Residue replacements in a nanobody designed against Yersinia FliS

The target was the flagellar export chaperone FliS from Yersinia.

Target sequence: MYNDISQVPYGEIDTISQIVAASPKQLMLTLFSHLTDELIKAKGHIINQRYIHKARSINKCIDILNVMTSSLNFDGDSELATMFSKIYDYCVYRLYDASAKLSVDLITEVETVLQPLHLAWYEIREE

Starting nanobody, numbered sequentially like the target: QVQLVESGGGLVQAGGSLRLSCAASGITVSDYDMAWYRQDPGKQRALVARIVVVDVTIYDDSVKGRFTISRDNAKNTVHLQMNSLKPEDTAVYYCNAEDIKTKVEYWGQGTQVTVSS

Backbone model:
Amino acid sequence: MYNDISQVPYGEIDTISQIVAASPKQLMLTLFSHLTDELIKAKGHIINQRYIHKARSINKCIDILNVMTSSLNFDGDSELATMFSKIYDYCVYRLYDASAKLSVDLITEVETVLQPLHLAWYEIREE
Amino acid sequence: QVQLVESGGGLVQAGGSLRLSCAASGITVSDYDMAWYRQDPGKQRALVARIVVVDVTIYDDSVKGRFTISRDNAKNTVHLQMNSLKPEDTAVYYCNAEDIKTKVEYWGQGTQVTVSS
Repeated sequence: MYNDISQVPYGEIDTISQIVAASPKQLMLTLFSHLTDELIKAKGHIINQRYIHKARSINKCIDILNVMTSSLNFDGDSELATMFSKIYDYCVYRLYDASAKLSVDLITEVETVLQPLHLAWYEIREE
Repeated sequence: QVQLVESGGGLVQAGGSLRLSCAASGITVSDYDMAWYRQDPGKQRALVARIVVVDVTIYDDSVKGRFTISRDNAKNTVHLQMNSLKPEDTAVYYCNAEDIKTKVEYWGQGTQVTVSS
């Protein structure tokens, strides 16, 4: 129940304000780190039947994925950006599904889908 | 009318290989998350492998490195290549199609895989 507008969760805004990045690579790696942490929290909340906390963690995951999507640059490598956009979108829908089903396994699937992208950002060289 | 028809099951010796096929009609396999599930008597169906609509593959830990899921868009078919089979792989295997956005699911009738020692 919301008693004060200043206490309304600003998931996307709150997540962004915690991220300080000097480069696109640093931004993405920081976002992946926060996303990984929140995915782990969401699984723990499901296991321990803390469903209000689970909803908060899932919403933070979705907010992070939306920031990652909006950070994509389609002007340069549009084929790669399109593929990342599709994968992030898939993860958002699967997280809604995992939340509705209270499924740790579906959250683990989201982690599996994201792992190659996370590794790809580690391999990007900044010149 | 949507139909998923599994084939390729059967009896095989441990260490052998099988290739399961799922022929789809009424849907286009490239528009769906396609999966193989297995069912043991008295248990719920368990995910074996999934190929999501963006072609990322997901495997149960027990089959990683031995099973490969693939999509053949030209034939509107999904396959499960099952190598290094073990007696523990004995189960009924089902093809599944899911539209993640609408949550609509379709199931095949299943194909028996039996792995003997």

All structures and effects on binding described here were computed, and only experiments could confirm them.

The first candidate changed nanobody valine 52 to threonine in CDR2 and isoleucine 100 to phenylalanine in CDR3. It outperformed the starting design in silico and became the reference, the design on which further replacements were made and judged. Thr52 lay against target Tyr90, as valine had. Ile100 had touched target Tyr90, Tyr93, Arg94 and Asp97, whereas Phe100 met only the tyrosines, and nanobody Val53 and Val54 now also reached Tyr90. An aromatic ring may suit this tyrosine patch, but neither replacement could be credited alone.

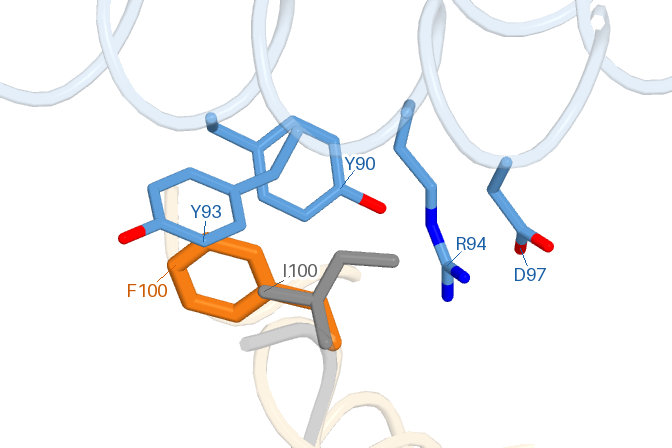
Isoleucine 100 to phenylalanine, with the old side chain in gray, the new one in orange and target Tyr90, Tyr93, Arg94 and Asp97 in blue. Each close-up shows one of several predicted models, with close polar atoms joined by dashes; the text counts only contacts that most of the models share.

Valine 56 to threonine in CDR2, together with phenylalanine 100 to tyrosine, gave higher predicted affinity, and both replacements were carried forward. Thr56 kept the contacts of valine with target Thr112 and Val113. Tyr100 stayed against target Tyr90 and Tyr93 and added a hydrogen bond to target Asp89. Each replacement introduced a hydroxyl while preserving the packing, and their contributions were not separated.

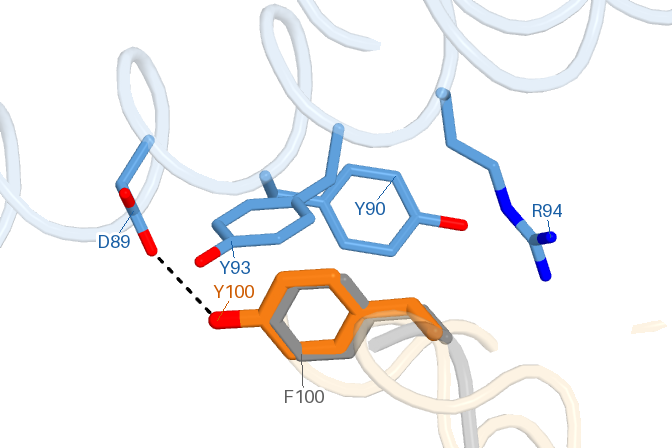
Phenylalanine 100 to tyrosine, with target Asp89, Tyr90, Tyr93 and Arg94.

Changing tyrosine 100 to tryptophan left predicted affinity about the same, so the reference kept tyrosine. The larger ring still rested on target Tyr90 and Tyr93, and it touched target Asp89 without hydrogen bonding to it. The added surface may have offset the lost polar interaction.

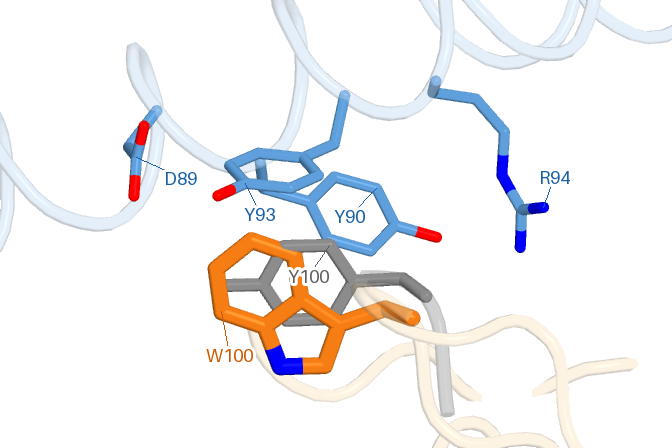
Tyrosine 100 to tryptophan, beside target Asp89, Tyr90, Tyr93 and Arg94.

A candidate with arginine 50 to proline in CDR2 underperformed the reference by a wide margin in silico. Arg50 had formed a salt bridge with target Glu109, despite lying near the positive charge of target Arg94. Proline made no lasting contact. Nanobody Val54 also parted from target Lys86, and Thr56 from target Thr112 and Val113. Because proline restricts the backbone and lacks an amide hydrogen, it may have disturbed CDR2 as well as removing the charge pair.

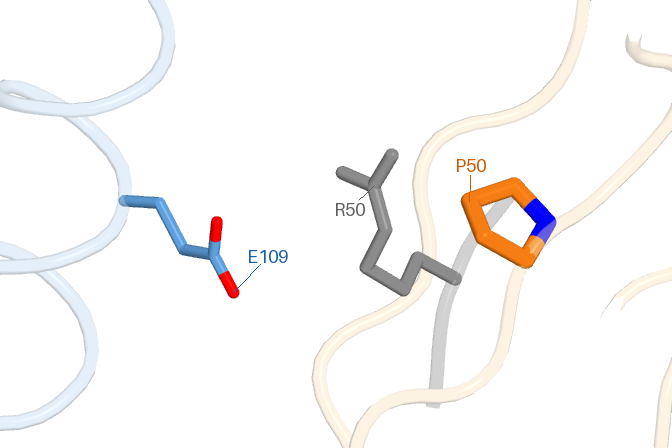
Arginine 50 to proline, with target Glu109.

With aspartate 33 to asparagine in CDR1, predicted affinity was higher, and this candidate became the reference. Asp33 had packed against target Tyr90, hydrogen bonded to it and formed a salt bridge with target Arg94. Asn33 kept the Tyr90 interactions and gave up the salt bridge, so the contacts alone did not explain the gain. One possibility is that a neutral amide costs less to withdraw from water than a carboxylate, while nanobody Glu98 already supplied a partner for Arg94.

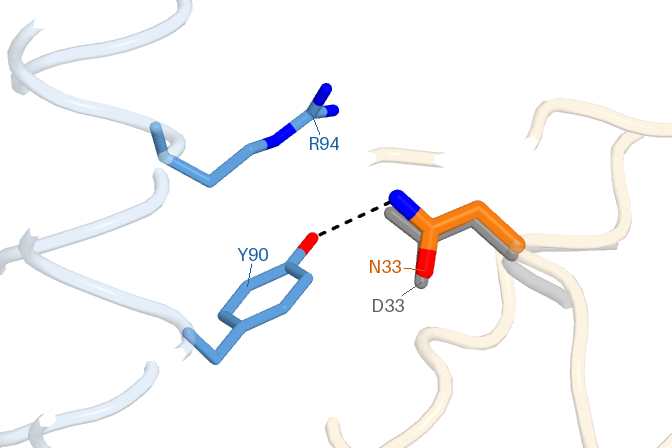
Aspartate 33 to asparagine, with target Tyr90 and Arg94.

Combining glutamate 98 to glutamine with tyrosine 100 to phenylalanine, both in CDR3, made predicted affinity much lower, and the pair was dropped. Glu98 had formed a salt bridge with target Arg94 while sitting near the like charge of target Asp97, but Gln98 found no stable partner. Phe100 retained the packing on target Tyr90 and Tyr93, which was all that Tyr100 showed in this reference. Nanobody Asn33 lost its hold on Tyr90, and new links from nanobody Ser30 and Asp31 to target Lys86 and from nanobody Lys101 to target Asp89 did not compensate. Since phenylalanine had been accommodated earlier, leaving Arg94 without an acidic partner seemed the likelier cause, although this was not isolated.

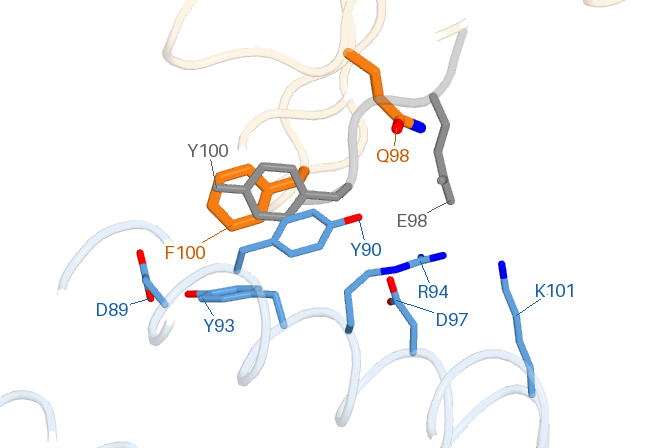
Glutamate 98 to glutamine and tyrosine 100 to phenylalanine, with target Asp89, Tyr90, Tyr93, Arg94, Asp97 and Lys101.

The candidate carrying threonine 52 to isoleucine underperformed in silico and was not kept. Isoleucine still touched target Tyr90, but nearby nanobody Val54 no longer did. The bulkier side chain may have shifted the loop enough to cost its neighbor that contact.

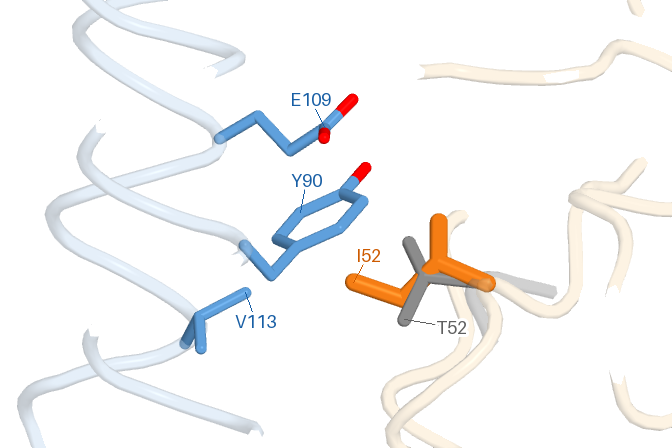
Threonine 52 to isoleucine, with target Tyr90, Glu109 and Val113.

After the change of asparagine 33 to glycine, predicted affinity was lower than that of the reference. The hydrogen bond and packing with target Tyr90 both disappeared, and nothing took their place. This suggested that the asparagine side chain made a contribution of its own, beyond lacking the charge of aspartate.

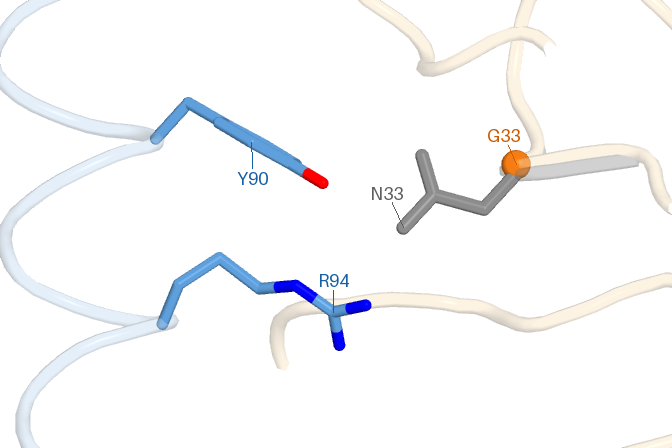
Asparagine 33 to glycine, near target Tyr90 and Arg94.

Threonine 52 to serine and valine 53 to alanine, made together in CDR2, lowered predicted affinity, and neither was retained. Both smaller residues still met target Tyr90, and the backbone at position 53 kept its hydrogen bond to target Lys86. That lysine also gained a backbone hydrogen bond from nanobody Ser30 and a salt bridge with nanobody Asp31. The contacts therefore offered no clear explanation, though the trimmed side chains may have covered Tyr90 less fully.

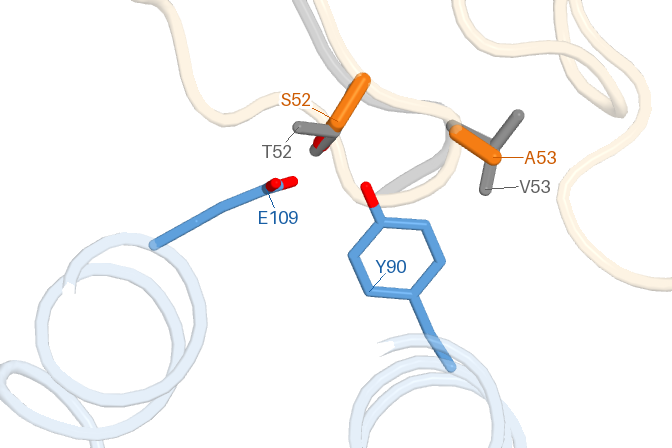
Threonine 52 to serine and valine 53 to alanine, with target Tyr90 and Glu109.

A candidate with threonine 57 to tyrosine in CDR2 roughly matched the reference in silico and did not displace it. Either residue only grazed target Thr112. The position appeared to lie at the margin of the interface, where a larger side chain made little difference.

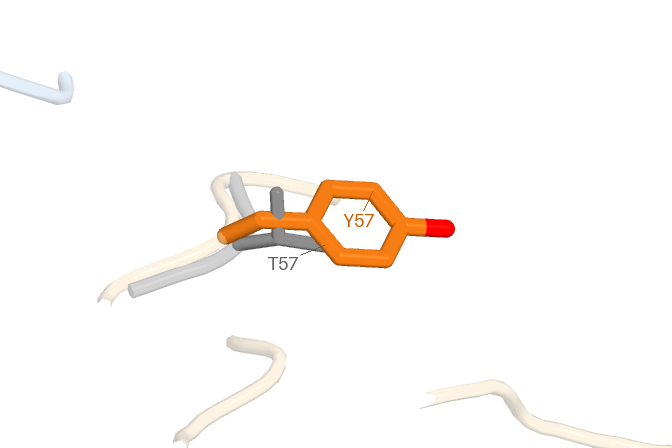
Threonine 57 to tyrosine, with no target residue close enough to be drawn.

When arginine 50 to lysine was paired with tyrosine 100 to lysine, predicted affinity was far lower, and the reference stood. Arg50 had paired with target Glu109, and Tyr100 had rested on target Tyr90 and Tyr93. The altered nanobody could not be placed reliably on the target, so no contacts could be assigned to either lysine. Loss of the aromatic ring, added positive charge near target Arg94 or loss of the arginine's broad guanidinium group could each have contributed.

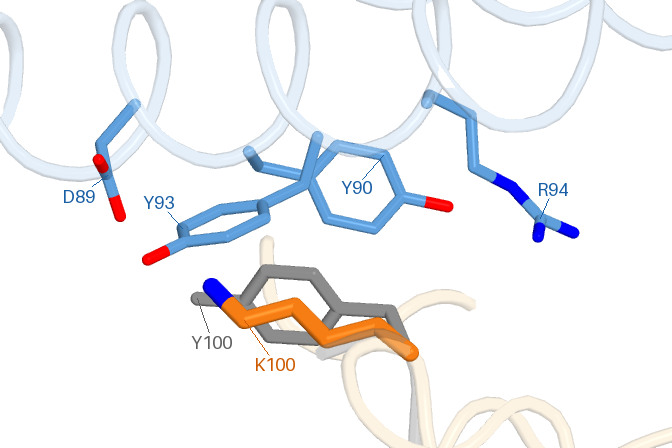
Tyrosine 100 to lysine, with target Asp89, Tyr90, Tyr93 and Arg94.

The next candidate combined asparagine 33 to serine with lysine 101 to arginine in the nanobody's CDR3. It underperformed in silico and was set aside. Ser33 only brushed target Tyr90 and lacked the hydrogen bond made by asparagine. Arg101 kept the contact of lysine with target Tyr93 and added a salt bridge to target Asp89. The glycine result pointed to the shortened residue 33 as a plausible cause, but the separate effect of arginine remained unknown.

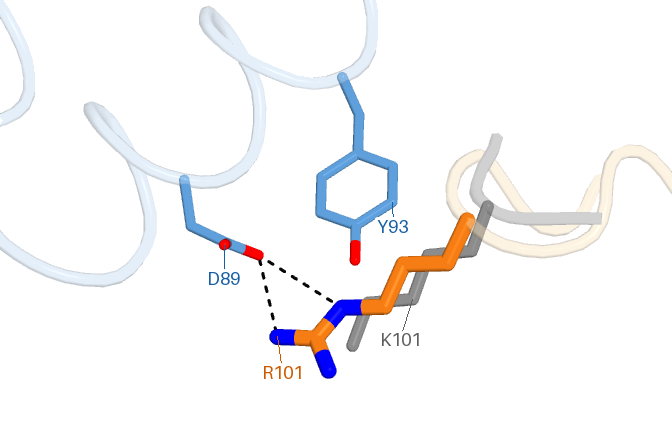
Nanobody lysine 101 to arginine, with target Asp89 and Tyr93.

Changing asparagine 33 to phenylalanine produced a much lower predicted affinity than that of the reference. The ring lay against target Tyr90 and Arg94 but could not supply the hydrogen bond to Tyr90. Nanobody Arg50 lost its salt bridge with target Glu109, and Thr56 lost contact with target Thr112, although nanobody Ser30 and Lys101 gained links to target Lys86 and Asp89, respectively. A large ring here seemed to fit only at the expense of the surrounding interface.

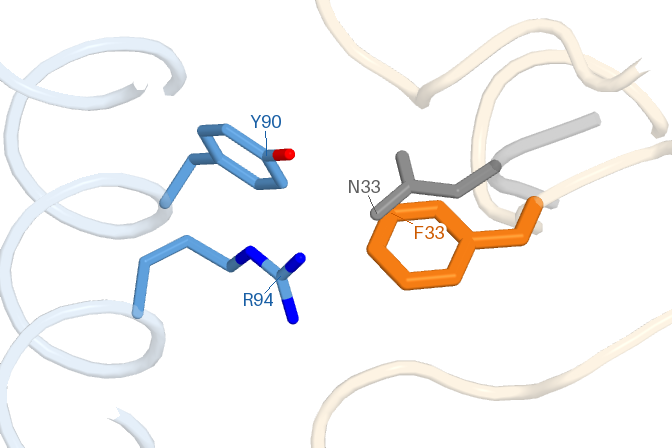
Asparagine 33 to phenylalanine, beside target Tyr90 and Arg94.

With threonine 52 to histidine, the candidate greatly underperformed the reference in silico. His52 remained on target Tyr90 and also touched and hydrogen bonded to target Glu109, while nanobody Thr56 separated from target Thr112. These changes did not readily account for so large a drop. As with isoleucine, the position may have had too little room for a larger residue.

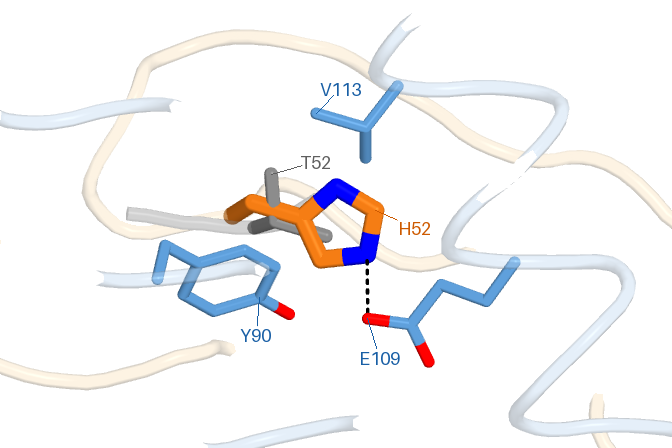
Threonine 52 to histidine, with target Tyr90, Glu109 and Val113.

Arginine 50 to asparagine gave lower predicted affinity and was not adopted. The short, neutral side chain scarcely reached target Glu109, and the salt bridge was lost. Any relief from repulsion by target Arg94 was apparently too small to make up for it.

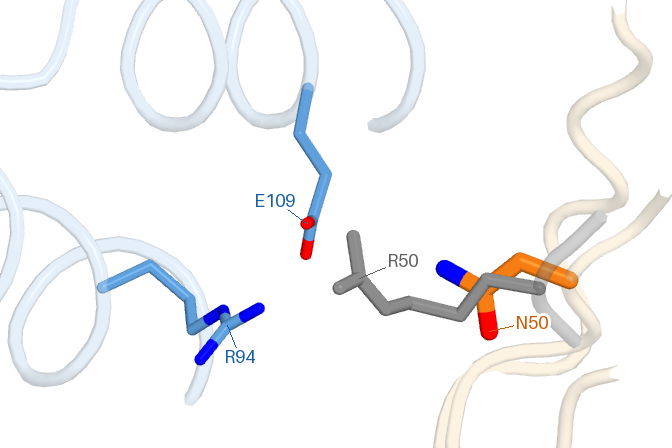
Arginine 50 to asparagine, with target Arg94 and Glu109.

The best design overall differed from the start by aspartate 33 to asparagine, valine 52 to threonine, valine 56 to threonine and isoleucine 100 to tyrosine. Its predicted affinity was far higher than that of the starting nanobody, and its interface was modeled with confidence.

Final nanobody sequence: QVQLVESGGGLVQAGGSLRLSCAASGITVSDYNMAWYRQDPGKQRALVARITVVDTTIYDDSVKGRFTISRDNAKNTVHLQMNSLKPEDTAVYYCNAEDYKTKVEYWGQGTQVTVSS

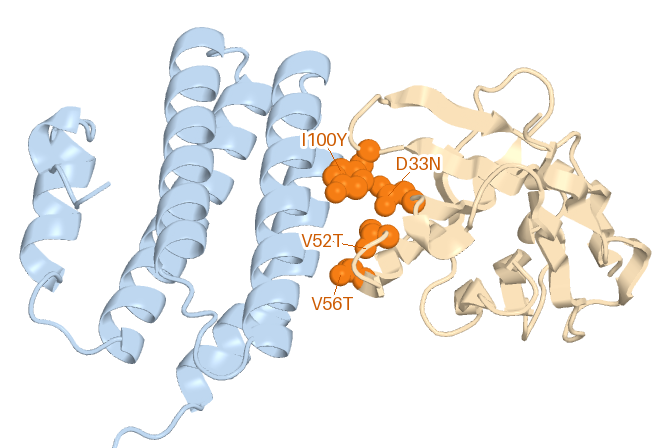
The final complex, with the target in pale blue, the nanobody in pale orange and the side chains that differ from the start as orange spheres.

On this helical face of FliS, the predictions favored a binder that surrounded target Tyr90. Nanobody position 33 did best with asparagine, a compact, neutral side chain able to hydrogen bond to it. Position 100 suited an aromatic ring across target Tyr90 and Tyr93, with tyrosine and tryptophan about equal. In CDR2, the small branched residues Thr52, Val53 and Val54 completed the packing around Tyr90, while Thr56 covered target Thr112 and Val113.

The predictions also favored complementary charges beside this patch, namely nanobody Arg50 for target Glu109 and probably Glu98 for target Arg94. Nanobody Lys103 paired with target Asp97 but was never varied. The computed outcomes argued against proline or asparagine at position 50, glycine or a bulky ring at 33, and residues larger than threonine or valine at 52. On the weaker evidence of paired replacements, they also disfavored neutralizing position 98, shrinking 52 and 53 together, or placing lysine at both 50 and 100.